# Designing a minibinder for translation initiation factor IF-3

The binder covers a surface of IF-3 where strands, loops and a helix meet, with nonpolar side chains set among charged ones. Its two helices lie across this patch.

Target sequence: MRRPFRAAPTPTKDGPRSNRDIRGVRDVQLIDDTGANRGVVSFFEALKIAEDAGLDLVEIAPNSEPPVCKILDYGRFRFLEQKKAAEARKKQRTIEIKEIKLRPGIDKHDYDVKMKAMLGFFEEGDKVKVTLRFRGREMAHQDLGVKVLERVKADLVEQAKVESDWQLEGRQMVMVLAPR

Starting binder: DILERMGFTYFIIEELEETIARVEEEIRQGPSGKLEKLLRQLRRELEEANERYEELYEELERERRAQQ

The two are predicted to dock like this:
């Protein structure tokens, strides 16, 4: 039965331990900067070798006995990984619901512009809330609004699915489309 | 942050794989009980790191679904 354990210290935010952050270790299995196995050496000898080479001592196998440490340029790695994480964070997207507003009497040009915008949103993984608002006497011609929304559904059948079909909400019809 | 933790785990996996390859070559050049013990320890650490990466990947996917 294993001891109740000590979870391997999960690297918290900073990743593996390095240099003098490696605490509680007397001896290490050392891999030097050329990749050569130097065997088991004292922690302080390993640290001195790394410092003399202008490099870092990094604990790559903390649960080994003794821990395995490797001499490498960890500062450059941390910089590159922080840069990758920042770039991935910029590219990581929250799914958004974009609103597209239509009129019952929308003309062909404006329809094509809105269609192109909706296609772009679906390519980004976003949902589209299609809102069609009636003004004044247009309320008497709700059939025109239905025709526009049914045309939108038909024109987008390959790129989107109807998540919430149109419903009349006061003076507007609202429909939600999600990308396929 | 999950992405940062995945990046560090990926780094450790790569370094373990490189070190394992070097130790395997050393064993081919001259077998040693100490080298074989080291190899077993490194392989165990690599297995654990791969499992951690998979867990982080699954956690990331759950986060993405929760945002949809």
């Amino acid at each position: 039965m294993r001891r109740p354990f000590r979870a391997a210290p999960t690297p918290t935010k900073d990743g593996p331990r390095s240099n003098r952050d490696i605490r509680g270790v007397r001896d290490v299995q050392l891999i030097d900067d050329t990749g050569a196995n130097r065997g088991v050496v004292s922690f302080f000898e390993a640290l001195k070798i790394a410092e003399d080479a202008g490099l870092d001592l990094v604990e790559i196998a903390p649960n080994s006995e003794p821990p395995v440490c490797k001499i490498l340029d960890y500062g450059r790695f941390r910089f590159l990984e922080q840069k990758k994480a920042a770039e991935a964070r910029k590219k990581q997207r929250t799914i958004e619901i974009k609103e597209i507003k239509l009129r019952p009497g929308i003309d062909k040009h404006d329809y094509d512009v809105k269609m192109k915008a909706m296609l772009g949103f679906f390519e980004e993984g976003d949902k589209v809330k299609v809102t069609l608002r009636f003004r004044g006497r247009e309320m008497a011609h709700q059939d025109l609004g239905v025709k526009v929304l049914e045309r939108v559904k038909a024109d987008l059948v390959e790129q989107a699915k109807v998540e919430s079909d149109w419903q009349l909400e006061g003076r507007q019809m609202v429909m939600v489309l999600a990308p396929r | 942050d999950i992405l940062e933790r995945m990046g560090f785990t990926y780094f450790i996996i790569e370094e373990l794989e490189e070190t394992i390859a070097r130790v395997e070559e050393e064993i081919r050049q001259g077998p040693s009980g100490k080298l074989e013990k080291l190899l077993r320890q490194l392989r165990r650490e690599l297995e654990e790191a791969n499992e951690r990466y998979e867990e982080l990947y699954e956690e990331l996917e759950r986060e993405r679904r929760a945002q949809q």

Every structure and binding effect here is a model prediction, and experiments might show otherwise. All replacements are in the binder, and each round is compared with the working design, the best so far.

## Round 1: E4L

Binder E4, in the first helix, has no lasting contact with the target. In which direction does E4L push binding?

Prediction: upward, and E4L is kept. Leucine rests against target D14, E81, Q82 and A85. It probably gains by covering their nonpolar atoms and removing a negative charge near two acids.

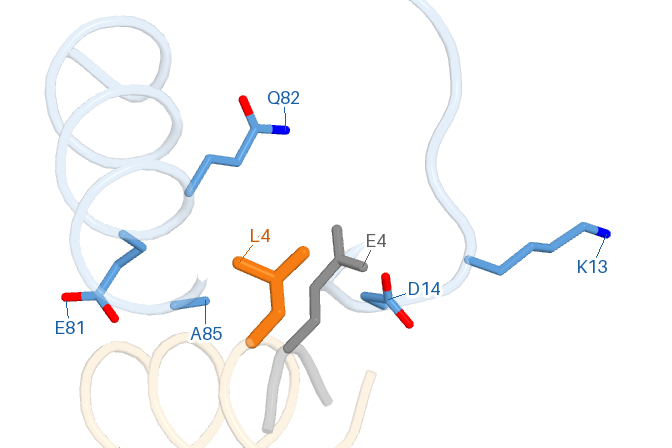
E4L near target D14, E81, Q82 and A85, with the old side chain gray, the new one orange and target residues blue. In every panel, a dashed line is a polar contact in that particular model; only those that persist from model to model count as bonds in the text.

## Round 2: Q41T

Binder Q41, in the second helix, touches target S64 and hydrogen-bonds to the backbone of E65. Is Q41T a poorer binder than the working design?

Prediction: yes, a poorer one, so Q41 stays. Threonine still touches S64 but seems too short for the backbone bond. Binder E26 also loses its hydrogen bond to target N37.

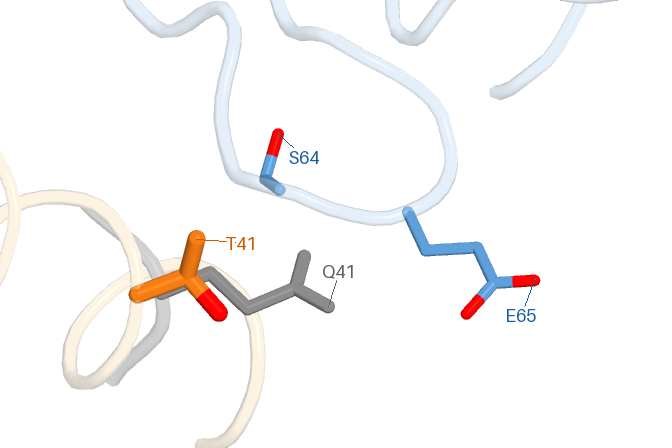
Q41T beside target S64 and E65.

## Round 3: D1S and E15Q

Binder D1, at the chain's tip, forms a salt bridge with target R89. Binder E15 forms one with target K70 and touches L72. Briefly: this pair and binding?

Prediction: it improves, and both are kept. The binder shifts, S1 makes no lasting contact, and Q15 hydrogen-bonds to target K70 while touching I60 and L72. A neutral amide may suit that partly nonpolar spot, though neither replacement is tested alone.

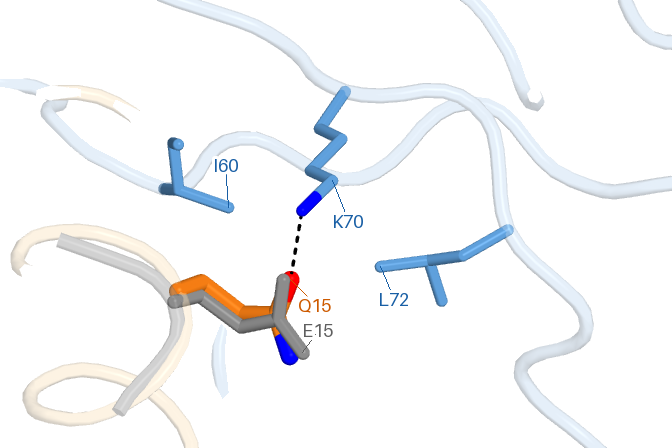
E15Q with target I60, K70 and L72.

## Round 4: E26R and Y57F

Binder E26 hydrogen-bonds to target N37, while binder Y57 has no regular partner. Which way does the pair push binding?

Prediction: downward, so both are dropped. R26 only grazes N37, and F57 finds no partner. Binder Q41 gains a hydrogen bond to target Q29 as binder L38 loses touch with it. The missing N37 bond is one plausible cause.

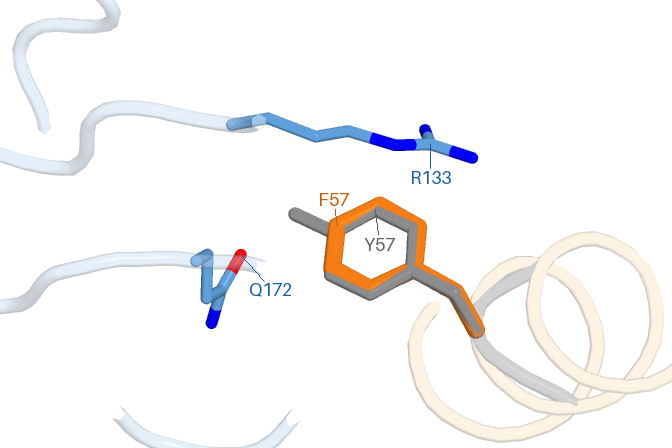
Y57F near target R133 and Q172.

## Round 5: S1R, E18D, K37Q and E48D

Binder S1 is free and E18 forms a salt bridge with target K70. Binder K37 and E48 brush target E65 and N63, respectively. Does this variant bind more poorly?

Prediction: yes, and it is discarded. In a shifted pose, R1 grazes target R89, Q37 and D48 lose contact, and binder R5 gains a salt bridge to target D14. D18 scarcely reaches K70, suggesting that the right charge also needs the right length.

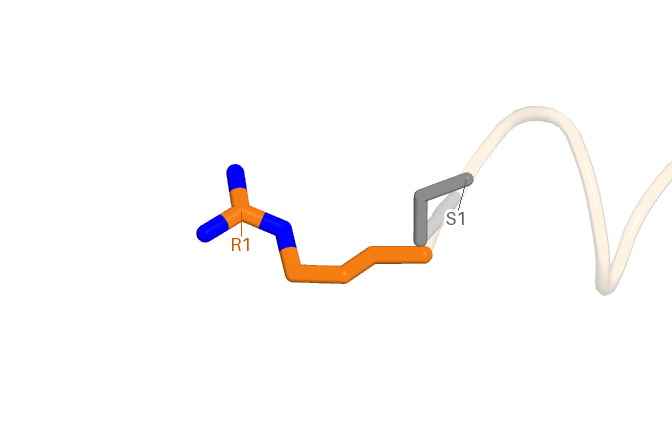
S1R, with no target residue close enough to draw.

## Round 6: R5Q

Binder R5 lightly touches target D14. In short: R5Q and binding?

Prediction: essentially no effect, so R5 remains. The pose shifts and glutamine makes no lasting contact. The arginine's light touch apparently contributes little.

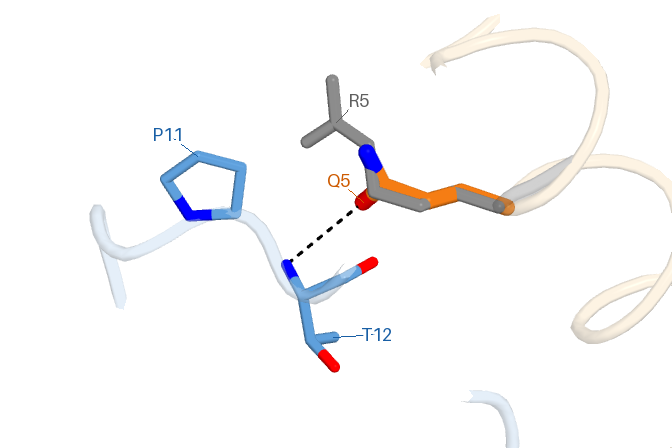
R5Q near target P11 and T12.

## Round 7: F11H, R22K, Y53F and E61F

Binder F11 lies against target L72 and F77, and binder R22 hydrogen-bonds to the backbone of target T34 and G35. Binder Y53 and E61 have no regular partners. Where do these replacements send binding?

Prediction: sharply downward, and none is kept. The binder shifts. H11 retains target F77 and hydrogen-bonds to E81 but leaves L72. K22 keeps only the T34 bond, and neither new phenylalanine engages. Polar histidine on a nonpolar patch is a likely culprit, though it is not isolated.

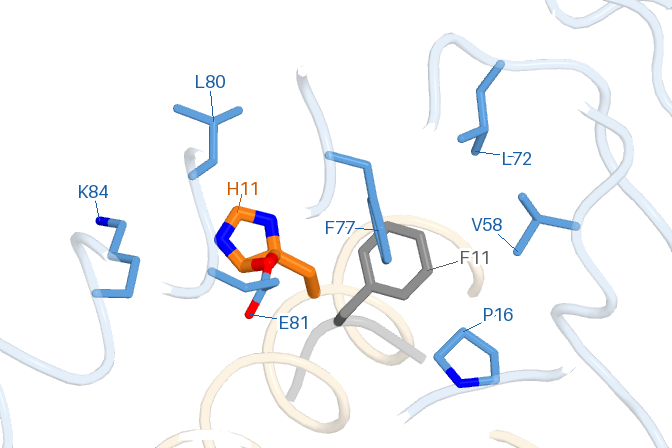
F11H among target L72, F77 and E81.

## Round 8: L3F

Binder L3, early in the first helix, has no settled contact. Is L3F a poorer binder than the working design?

Prediction: no, about equivalent, so L3 remains. In a shifted pose, the ring meets target A85, A88 and Q92. These added contacts bring no clear gain, for reasons they do not reveal.

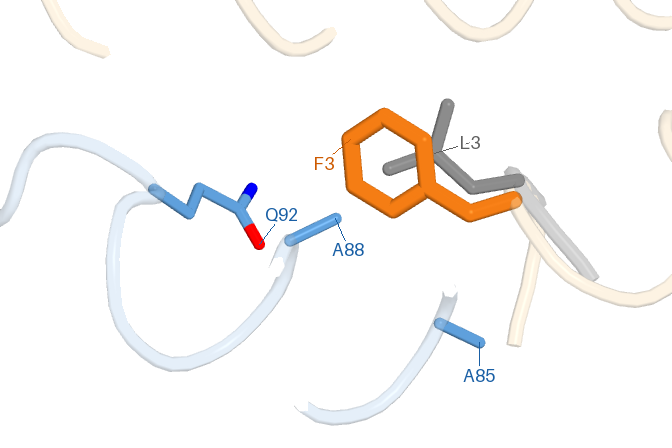
L3F beside target A85, A88 and Q92.

## Round 9: F11M

Binder F11 sits against target L72 and F77. Briefly: F11M and binding?

Prediction: it improves, and F11M is kept. The pose adjusts, and methionine lies against target Y74 and F77. Flexible yet nonpolar, it may fit between these aromatics better than a rigid ring does.

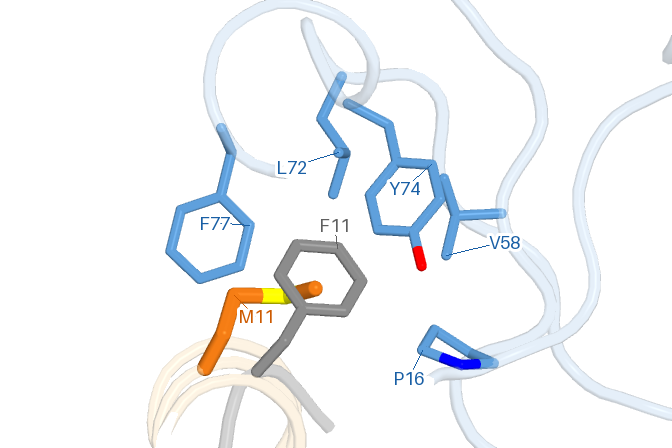
F11M with target L72, Y74 and F77.

## Round 10: L3F, F8Y, L38F and Q68I

Binder L3 now grazes target A88, and binder F8 nestles among target D14, G15, P16, Y74, F77 and R78. Binder L38 touches target Q29, while the terminal Q68 is free. In which direction does this set push binding?

Prediction: downward, so it is dropped. F3 meets target A85, A88 and Q92, Y8 keeps the same neighbors, F38 adds target V68, and I68 stays free. Binder M11 gains target P16. These contacts do not explain the decline, though burying tyrosine's hydroxyl could be costly.

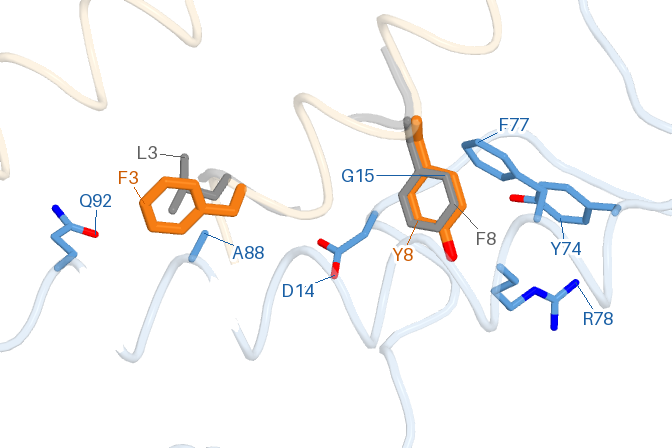
F8Y and L3F with target D14, Y74, F77, R78, A88 and Q92.

## Round 11: L16E, E18R, E26D and E45Y

Binder L16 touches target I60, E18 pairs with target K70, and E26 bonds to target N37. Binder E45 lies against target A61 and hydrogen-bonds to N63 and S64. Is this variant a poorer binder?

Prediction: yes, far poorer, and it is discarded. The model cannot place it reliably, so its contacts are unknown. A charge beside nonpolar I60, repulsion from K70 and disrupted loop bonds could all contribute.

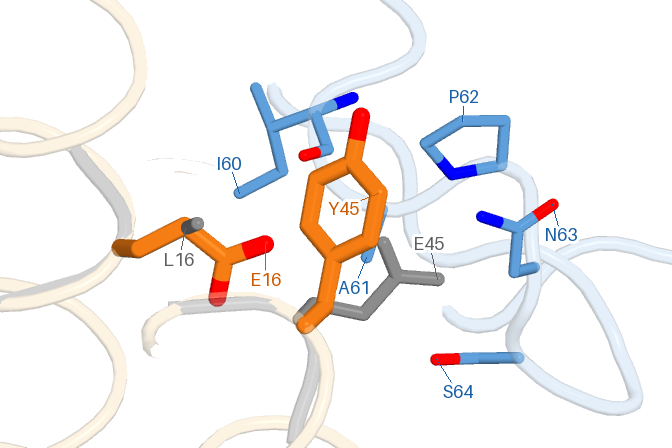
E45Y and L16E overlaid on the earlier pose, near target I60, A61, N63 and S64.

## Round 12: L3F, R5Q, R22G and N50R

Binder L3 grazes target A88, R5 touches target K13 and D14, and R22 bonds to the backbone of target G35. Binder N50, in the second helix, has no partner. In short: this set and binding?

Prediction: it improves, and all four are kept. F3 meets target E124, Q5 brushes K13, and G22 makes no contact. R50 lies against target D110 and V113, forming a salt bridge with D110. Binder Y10 gains target I100 and A117, and binder E17 pairs with target K114. Engaging this further region probably helps, but no single replacement can claim the credit.

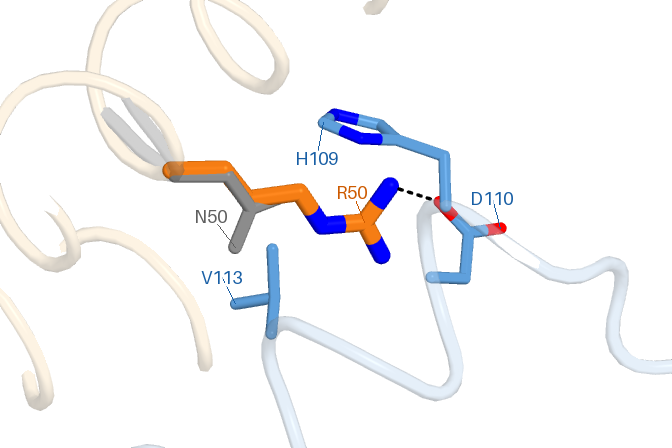
N50R with target H109, D110 and V113.

## Round 13: F3Q, L4K, M11F and R50N

Binder F3 touches target E124, L4 touches target E81 and Q82, and M11 touches target P16, Y74 and F77. Binder R50 meets target D110 and V113. Which way do these replacements push binding?

Prediction: downward, so none is kept. Q3, K4 and N50 all disengage, although F11 retains methionine's partners and adds target L72. As the pose shifts, binder F8 loses target Y74 and R78, and binder Y10 loses target I100. The decline probably reflects these combined losses.

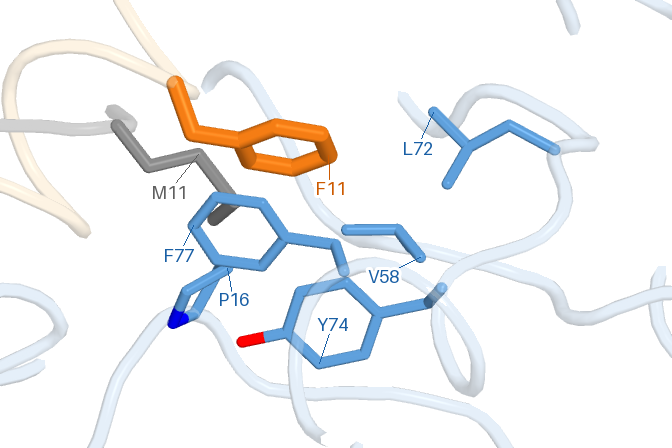
M11F among target P16, L72, Y74 and F77.

## Round 14: L39A

Binder L39, in the second helix, has no lasting target contact. Does L39A bind more poorly than the working design?

Prediction: no, about equally, and L39 stays. Alanine also makes no contact. A salt bridge between binder E58 and target K116 disappears, apparently at little cost.

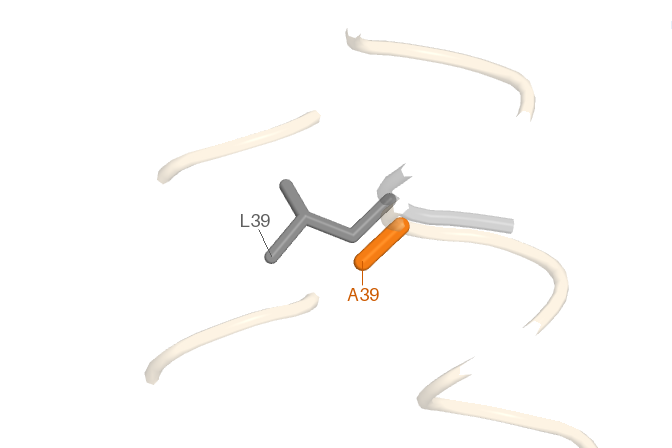
L39A, with no target residue near enough to show.

## Round 15: R43K

Binder R43, also in the second helix, has no regular target partner. Briefly: R43K and binding?

Prediction: no real effect, so R43 stays. Lysine preserves the charge and remains unengaged. Binder F3 loses target E124, suggesting that this contact is dispensable.

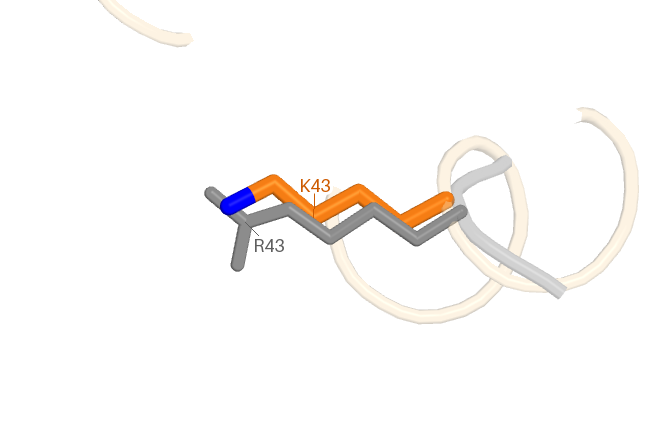
R43K, with no target residue within drawing range.

## Round 16: Y10K, I12V, E45S and R64M

Binder Y10 touches target I100 and A117, and binder I12 touches target P16 and I60. Binder E45 lies against target A61 and bonds to the backbone of N63 and S64, while binder R64 pairs with target E123. Where does this set send binding?

Prediction: it stays roughly put, and the working design stands. K10 disengages, V12 keeps only P16, S45 keeps only A61, and M64 grazes target Q92 and R93. In the shifted pose, the E17 salt bridge and R50's packing against target D110 vanish, while binder F3 trades target E124 for A85, R89 and Q92. The contacts do not explain why so many losses cost so little.

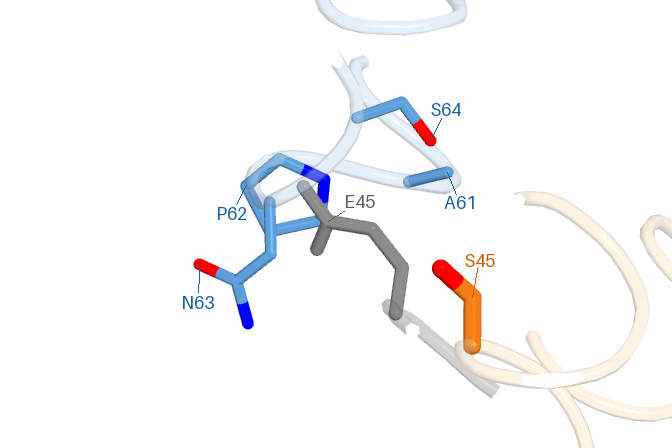
E45S beside target A61, P62, N63 and S64.

## What this target wants

The best design comes from round 12 and carries D1S, L3F, E4L, R5Q, F11M, E15Q, R22G and N50R. It is predicted to bind far better than the start, with a confidently modelled interface.

Final binder: SIFLQMGFTYMIIEQLEETIAGVEEEIRQGPSGKLEKLLRQLRRELEEARERYEELYEELERERRAQQ

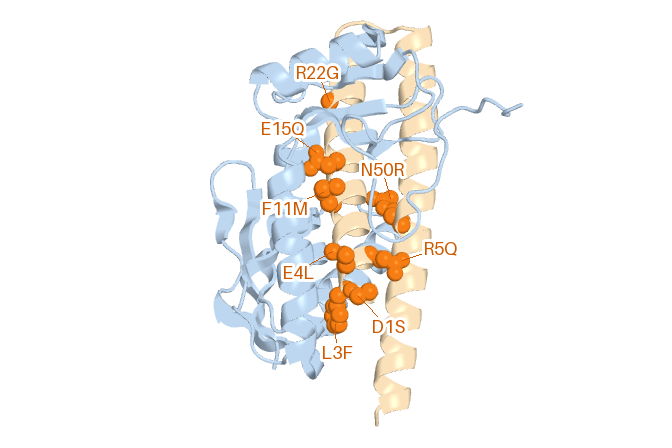
The final complex, with the target pale blue, the binder pale orange and side chains that differ from the start as orange spheres.

The predictions favor a nonpolar face on the binder's first helix: L4 against target E81 and Q82, F8 and M11 around target P16, Y74 and F77, and I12 and L16 on target I60. Leucine at 4 and methionine at 11 each improve predicted binding alone.

Around that face, they favor polar side chains with enough reach: binder Q15 and E18 for target K70, binder E26 for target N37, and binder Q41 for the target loop at S64 and E65. Binder R50 facing target D110 belongs to the best design too, though its own contribution is uncertain. Binder positions 5, 39 and 43 tolerate the replacements tried.

The predictions argue against threonine at binder position 41 and, on combined replacements only, against polar or charged residues at 4, 11 and 16, or shortening or reversing the acids at 18 and 26. Extra contacts alone do not guarantee better predicted binding.